Target, a type II toxin-antitoxin system RelE/ParE family toxin from Weeksellaceae: MVEKIIWTTQAKNELFDILDYWKNRNKSTIYSQKLFQLIQNQINLIILFPEIGRKTNFEDVRVKIIKEYLLFYEVKDSNLYILTIKSSKQNPNKFRIK
Starting design, a nanobody, with residues numbered sequentially along the chain: EVQLVESGGGLVQAGGSLRLSCAASGSSVRVRYVGWYRQAPGKQRVVVASINDRDDARYSNSVKGRFTISRDNAKNTVYLQMNSLKPEDTAVYYCWLLSWSDRDYWGQGTQVTVSS

Folding the sequences together gives this model.
């Protein structure tokens, strides 16, 4: 059972950049707030079903699609680690879906 | 395309029971997960219960022991049996489906109101 959610520094920065991008593009925080809430709801689903994300080429790292974003995560020692958030157009070779 | 239609909501007194149904129709899709979310007035939509394609069912802490999710694959229907209802269970309940292509489908919602 997941007891704690841990965001890496990289994932925190990526989330901030994503939310800031939409704020500046839309000249409003409305969509950024909705997107943040959606991401939190998806994390709660991952807590319920840690296996819901697709396996990647890295052992124990899974990916969940959230709109146009890929949320990479790992569950270890009852902690959910949010490792990185990438746009689907930035599908790096490091994390291939098996 | 898949359409999800909820039914079974309504008004019930605290301590009562309701059974929600969610019927899937339209195009055939391979289902990875199906479940229920709820949204209370002024709150975010949150997961309540979900069941995967191996019938592994899991519940949020607020409903464990009171709610039971099940499905009938022959009828393409998922159920939520809600027992020992509390006023804090008052919400719109949404059926949710995640396909094998990782596409989400949502129903229109059904209102559940629990009076004291």
């Amino acid at each position: 059972m997941v007891e704690k959610i841990i965001w890496t520094t990289q994932a925190k920065n990526e989330l901030f950049d994503i939310l800031d991008y939409w704020k500046n593009r839309n000249k409003s925080t409305i969509y950024s707030q909705k997107l943040f809430q959606l991401i939190q709801n998806q994390i709660n689903l991952i807590i319920l079903f840690p296996e819901i994300g697709r396996k990647t080429n890295f052992e124990d790292v899974r990916v969940k699609i959230i709109k146009e974003y890929l949320l990479f995560y790992e569950v270890k020692d009852s902690n959910l680690y949010i490792l990185t958030i990438k746009s689907s157009k930035q599908n790096p070779n490091k994390f291939r879906i098996k | 395309e898949v359409q999800l239609v909820e039914s079974g909501g309504g008004l019930v007194q605290a301590g009562g029971s309701l059974r929600l149904s969610c019927a899937a129709s339209g195009s055939s899709v391979r289902v990875r997960y199906v479940g229920w979310y709820r949204q209370a007035p002024g709150k975010q939509r949150v997961v309540v219960a979900s069941i995967n394609d191996r019938d592994d069912a899991r519940y949020s802490n607020s409903v464990k022991g009171r709610f039971t999710i099940s499905r009938d694959n022959a009828k393409n229907t998922v159920y939520l049996q809600m027992n020992s209802l509390k006023p804090e269970d008052t919400a719109v309940y949404y059926c949710w489906l995640l396909s094998w292509s990782d596409r989400d489908y949502w129903g229109q919602g059904t209102q559940v109101t629990v009076s004291s």
Every structure and binding effect described here is computed; the effects are plausible, but none has been measured.

The first variant carries I51M/W100T. In the starting design, the binder's I51, in CDR2, only grazes the target's F49, while W100, in CDR3, forms a hydrogen bond to the target's R54 through its backbone. The pair is predicted to be helpful, so both mutations are carried forward. M51 still only grazes F49, and T100 keeps the backbone hydrogen bond to R54. That bond evidently doesn't need the tryptophan side chain, but the contacts don't show which mutation brings the gain.

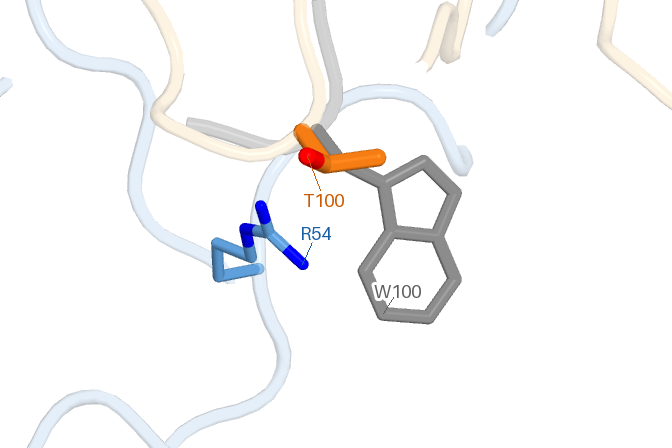
Close-up of W100T, with the old side chain in gray, the new one in orange and the target's R54 in blue. Here and below, any dashes link polar atoms that lie close in one sampled model; some don't hold up in repeat predictions, and the text doesn't count them.

Next is S50R, in CDR2. The small S50 rests against the target's F49, in a neighborhood that also includes the target's L45, L48 and I52. The mutation is predicted to be severely harmful, and the best design so far stays as it is. The model no longer settles on a reliable placement for the binder, so there are no new contacts to read. A likely reason is that a long, charged arginine suits this mostly greasy surface poorly.

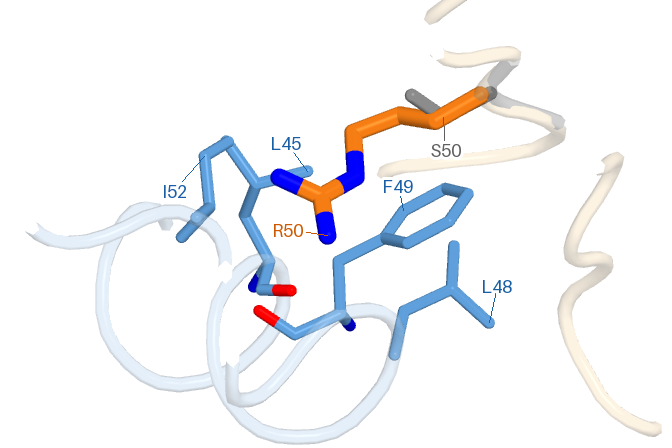
S50R laid onto the earlier design's pose, with the target's L45, L48, F49 and I52.

The next variant is Y33F, in CDR1. Y33 lies against the target's F49 and I52, and the mutation removes only its hydroxyl group. It is predicted to be harmless, with no real change either way, so Y33 stays in the best design so far. F33 keeps both contacts, and the binder's W96 now also touches I52. The aromatic ring probably matters more here than the hydroxyl.

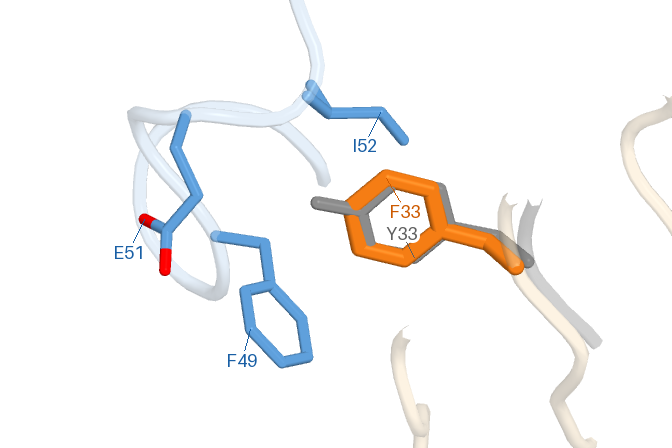
Close-up of Y33F, with the target's F49, E51 and I52.

R32F also changes CDR1. The side chain of R32 hydrogen-bonds to the backbone of the target's I52 and lies along the target's R54, even though the two arginines carry like charges. This variant is a far poorer predicted binder and is not kept. No dependable pose comes back for it. Phenylalanine can't replace the arginine's side-chain hydrogen bond, which probably outweighs any relief from the charge clash with R54.

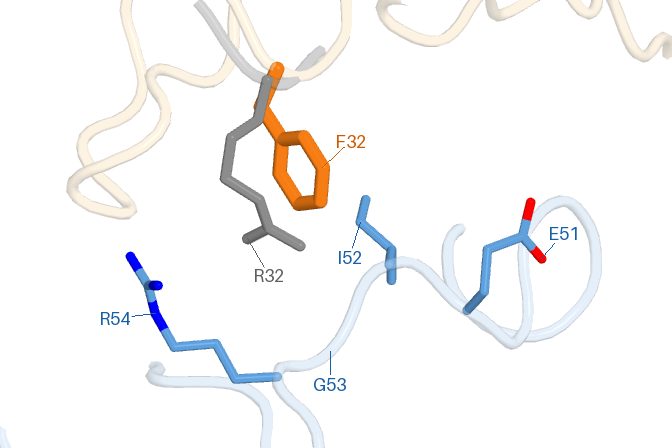
Close-up of R32F, with the target's E51, I52, G53 and R54.

Y33M/R58Y changes two contact residues at once. Y33 covers the target's F49 and I52. R58, in CDR2, hydrogen-bonds through its side chain to the backbone of L48, lies against L48 and F49, and forms a salt bridge with E51. Together the mutations are predicted to be very harmful, and the best design so far is unchanged. The model can't place this binder with confidence. Tyrosine has no positive charge to offer E51, and methionine has no aromatic ring, but the pair can't say which loss matters more.

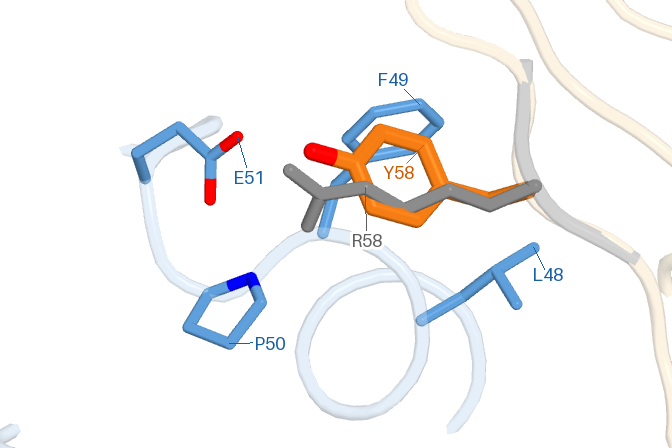
R58Y laid onto the earlier design's pose, with the target's L48, F49, P50 and E51.

Y33F/V34S brings back the phenylalanine, now beside a change at V34, a CDR1 residue with no steady contact to the target. This variant is a better predicted binder than the best design so far, and it takes over that role. F33 still covers F49 and I52, W96 also reaches I52, and the binder's D56 now touches F49. Since Y33F alone made no real difference, the gain seems to depend on V34S, alone or with its partner. S34 itself has no steady target contact, so the contacts don't explain how it helps.

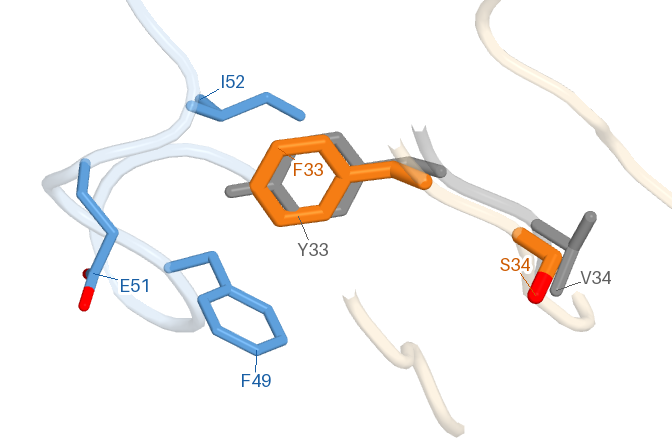
Close-up of Y33F/V34S, with the target's F49, E51 and I52.

F33I/Y59R starts from that new best design. F33 packs against the target's F49 and I52, while Y59, in CDR2, makes only slight contact with L48. The combination is predicted to be badly harmful and is dropped. No trustworthy pose emerges. Isoleucine is greasy but lacks an aromatic ring, and arginine brings a charge close to a leucine; either could contribute, and this variant doesn't separate them.

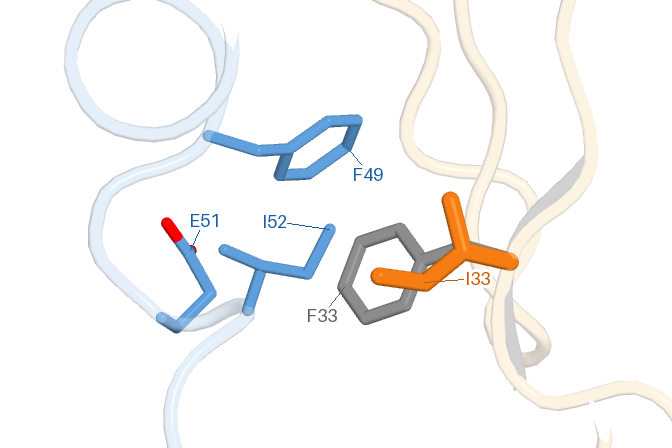
F33I laid onto the earlier design's pose, with the target's F49, E51 and I52.

R58V tests position 58 by itself. Here R58 still has its side-chain hydrogen bond to the backbone of L48, its packing on L48 and F49, and its salt bridge with the target's E51. On its own, the mutation is predicted to be severely harmful, so R58 remains. The binder's placement becomes uncertain. Valine is shorter and uncharged, so it can't pair with E51, which is the likeliest reason.

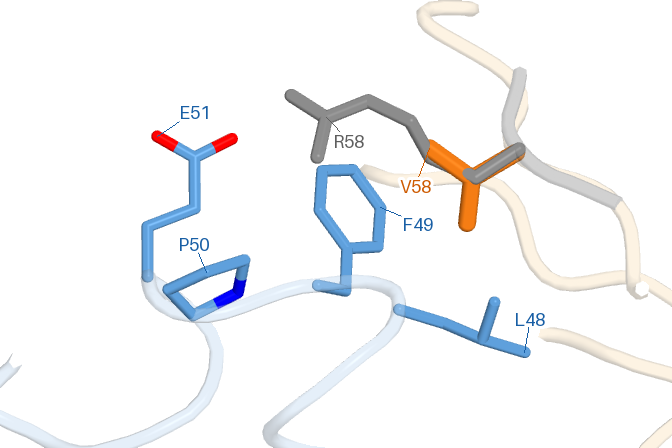
Close-up of R58V, with the target's L48, F49, P50 and E51.

Y59W/S101R enlarges two residues at the edge of the contact. Y59 lightly touches the target's L48, and S101, in CDR3, lightly touches R54. The result is a poorer predicted binder, and neither mutation is kept. W59 and R101 have the same slight contacts as the residues they replace, so the contacts themselves don't account for the loss. Placing a second positive charge near R54 may be part of it, but the bulkier W59 can't be ruled out.

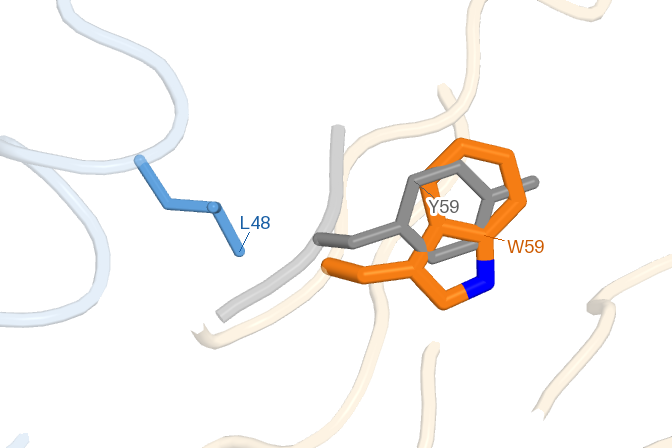
Close-up of Y59W, with the target's L48.

F33Y restores the original tyrosine while keeping S34. F33 is packed on F49 and I52 of the target. The swap is predicted to be harmless, close to a tie, and F33 stays in the best design so far. Y33 holds the same two contacts, though D56 loses its touch on F49 and W96 its touch on I52. Tyrosine and phenylalanine again look interchangeable, which strengthens the inference that V34S matters to the earlier gain.

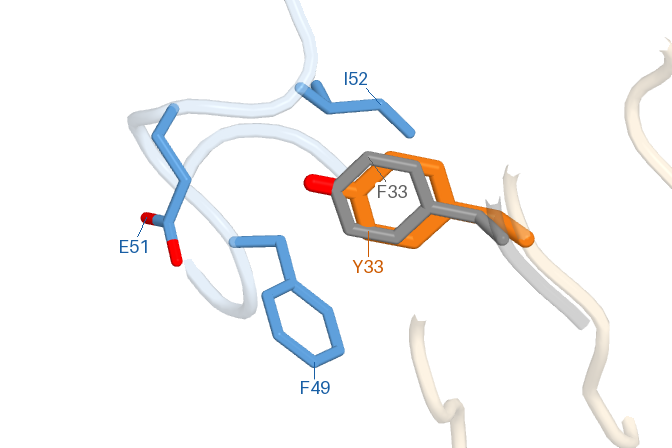
Close-up of F33Y, with the target's F49, E51 and I52.

Y59T tests position 59 alone. Y59 makes its usual faint contact with the target's L48. The mutation is predicted to be helpful, and T59 joins the best design so far. The new residue touches L48 just as lightly, so the contacts don't explain the improvement. At most, they suggest that a large aromatic side chain isn't needed here.

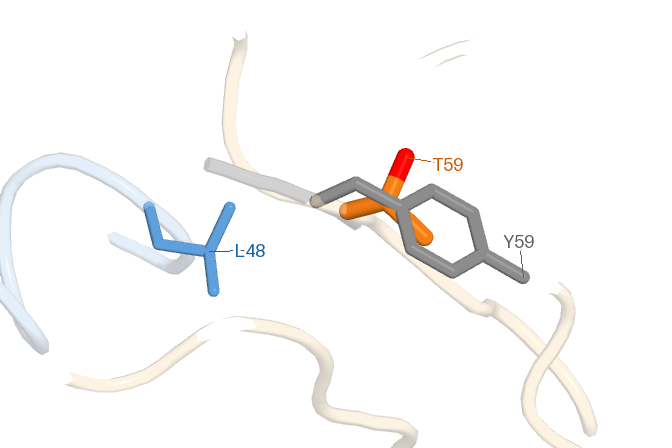
Close-up of Y59T, with the target's L48.

L98I is a subtle swap in CDR3, between side chains of the same size and similar greasiness. L98 sits against the target's I52. The variant is a poorer predicted binder, so leucine stays. I98 leaves I52 and only brushes the target's K64. Elsewhere, S50 loses F49, while the side chain of the binder's Y37 gains a hydrogen bond to the backbone of N41. Losing greasy contact with I52 probably costs more than the new hydrogen bond returns.

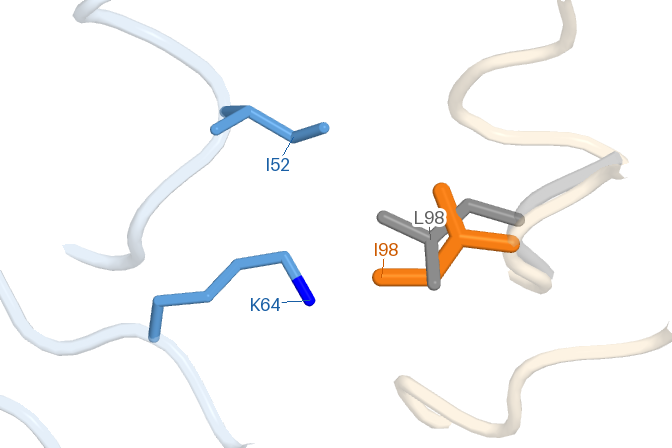
Close-up of L98I, with the target's I52 and K64.

F33Y/S99D joins a familiar swap to a new one. F33 covers F49 and I52, and S99, in CDR3, has no steady contact with the target. Together they are predicted to be harmful, and neither is adopted. Y33 keeps its contacts and D99 makes no steady one, but W96 loses I52 and D102 loses the target's I65, while D56 now lies near E51, a like charge. F33Y was neutral alone in an earlier background, so suspicion falls on S99D, though the pair doesn't prove it.

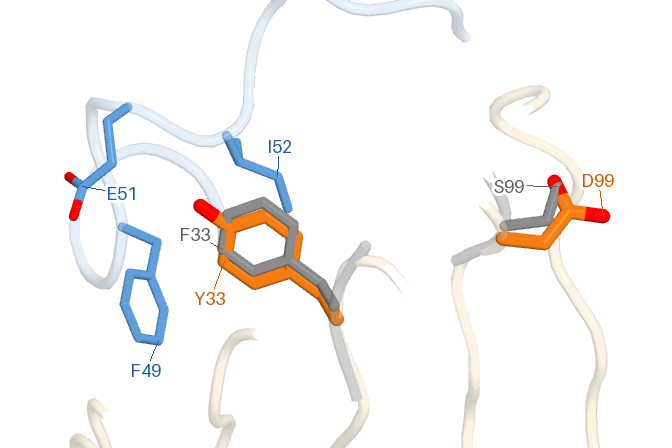
Close-up of F33Y/S99D, with the target's F49, E51 and I52.

F33L/N52V makes two contact residues greasy and non-aromatic. F33 lies on the target's F49 and I52, and N52, in CDR2, lies on F49. This is a much poorer predicted binder, and the best design so far stands. The model gives no clear placement. Leucine at 33 keeps the greasiness but not the ring, which may be the problem, although N52V could also be to blame.

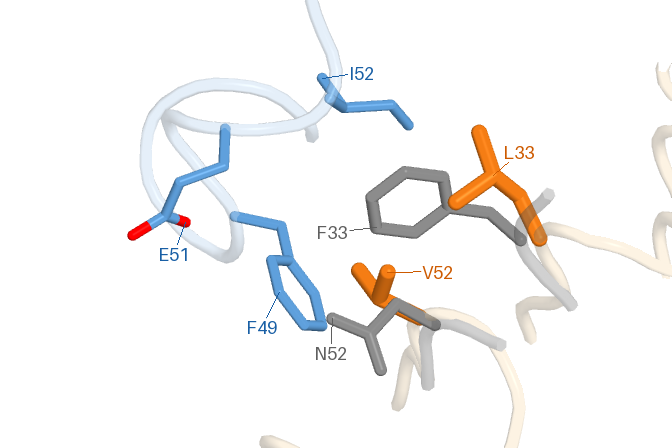
F33L laid onto the earlier design's pose, with the target's F49, E51 and I52.

D56P removes a negative charge from CDR2. D56 rests on the target's F49, not far from the acidic E51. The mutation is predicted to be neutral, and D56 is retained. P56 only skims F49, but the neighboring D55 now packs there, ending up close to E51 with its like charge, and D102 packs on R54. These shifts may offset one another, leaving little net effect.

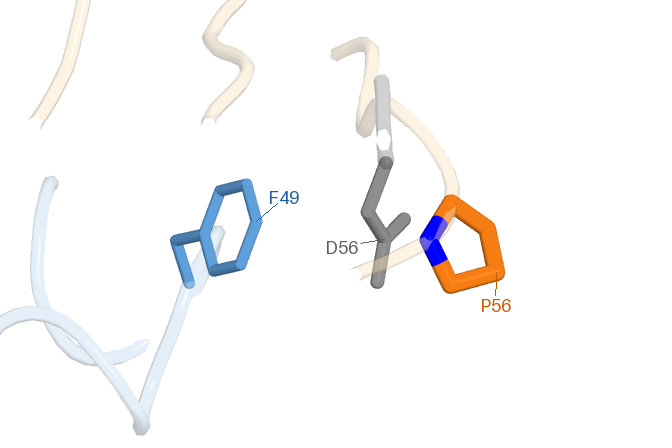
Close-up of D56P, with the target's F49.

R58L gives position 58 a larger greasy side chain than valine. R58 again has the salt bridge with E51, the side-chain hydrogen bond to the backbone of L48 and the packing on L48 and F49. The mutation is predicted to be strongly harmful, and R58 stays. Once more the pose can't be relied on. Leucine could suit L48 and F49, but it has no charge for E51, so greasiness alone is probably not enough.

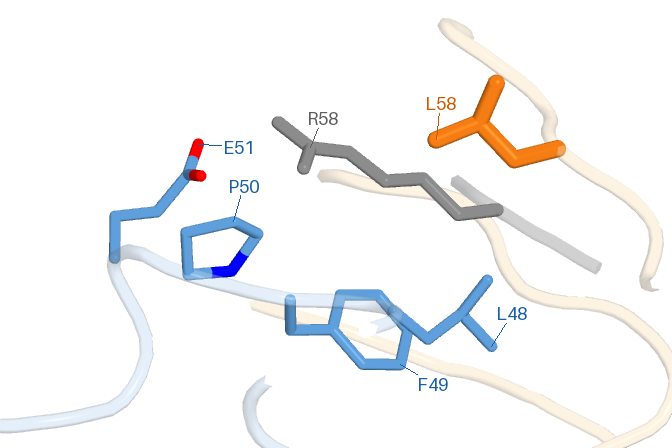
Close-up of R58L, with the target's L48, F49, P50 and E51.

F33M/L98V alters two residues that meet on the same target side chain. F33 packs on F49 and I52, and L98 packs on I52. The pair is predicted to be heavily harmful and goes no further. The binder loses its well-defined placement. Methionine lacks the aromatic ring and valine is smaller than leucine, so cover over I52 may suffer, but the shares can't be divided.

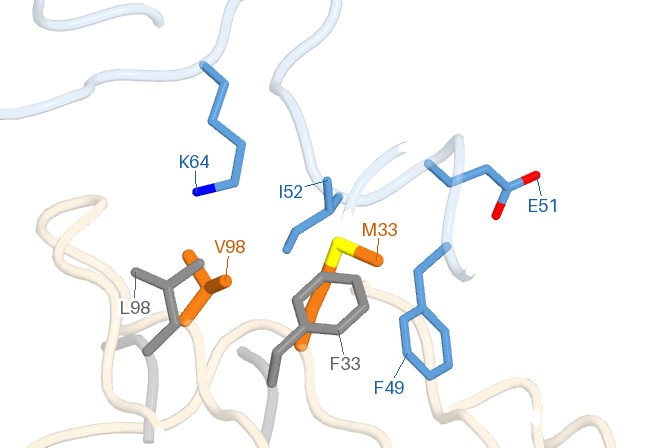
Close-up of F33M/L98V, with the target's F49, E51, I52 and K64.

M51P returns to CDR2, where M51 makes only a marginal contact with the target's F49. The variant is a far poorer predicted binder, and methionine remains. No convincing pose is found. So slight a contact can't account for so large a loss; proline's restriction of the backbone may play a part, but that is a guess.

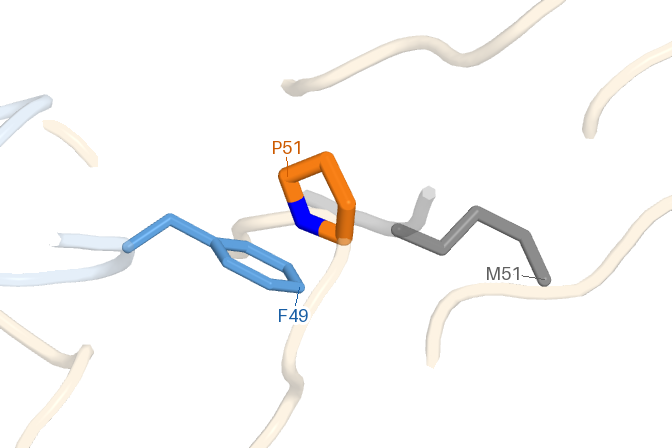
M51P laid onto the earlier design's pose, with the target's F49.

S50P puts a proline next door, at the position where arginine was tried earlier. S50 packs on the target's F49. The mutation is predicted to be helpful, and P50 enters the best design so far. The new side chain reaches L45 and L48 as well as F49. A compact, nonpolar residue probably suits this greasy patch better than the polar serine.

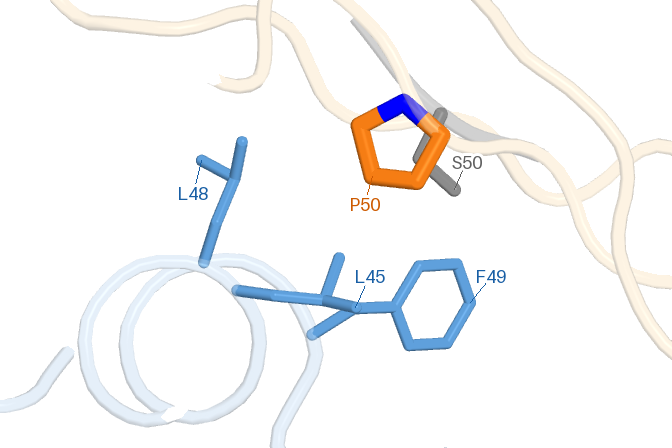
Close-up of S50P, with the target's L45, L48 and F49.

The S50P variant is the best design overall. It combines Y33F, V34S, S50P, I51M, Y59T and W100T, and is predicted to bind far better than the starting design.
Best design: EVQLVESGGGLVQAGGSLRLSCAASGSSVRVRFSGWYRQAPGKQRVVVAPMNDRDDARTSNSVKGRFTISRDNAKNTVYLQMNSLKPEDTAVYYCWLLSTSDRDYWGQGTQVTVSS

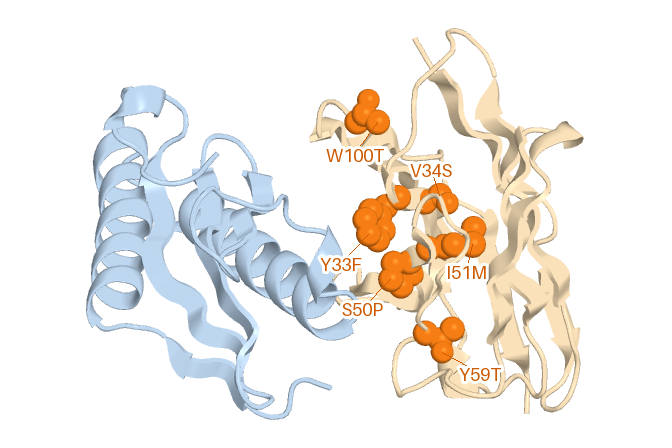
The whole final complex, with the target in pale blue, the binder in pale orange and the side chains that differ from the start as orange spheres.

What the predictions favor is a binder that covers the target's greasy L45, L48, F49 and I52 while respecting the charges at E51 and R54. At 33, use an aromatic residue: tyrosine and phenylalanine do equally well, while isoleucine, leucine and methionine appear only in failing pairs, so the case against them is strong but not isolated. At 50, choose something compact and nonpolar, and avoid arginine. At 98, keep leucine, since even isoleucine costs predicted affinity.

Keep arginine at 32 and 58. Phenylalanine fails at 32, and valine and leucine each fail alone at 58. In the final model R58 still packs on L48 and F49, though its salt bridge with E51 is no longer listed, so the charge is a likely reason rather than a settled one. D102 was never varied, but its salt bridge with R54 is worth preserving.

Positions with little or no target contact still matter. Threonine at 59 and probably serine at 34 help for reasons the contacts don't show, and proline at 51 is best avoided. Position 56 tolerates proline. At 100 the contact comes from the backbone, so a large side chain seems unnecessary. Be wary of extra charge at 99 and 101, though both were tested only alongside other mutations.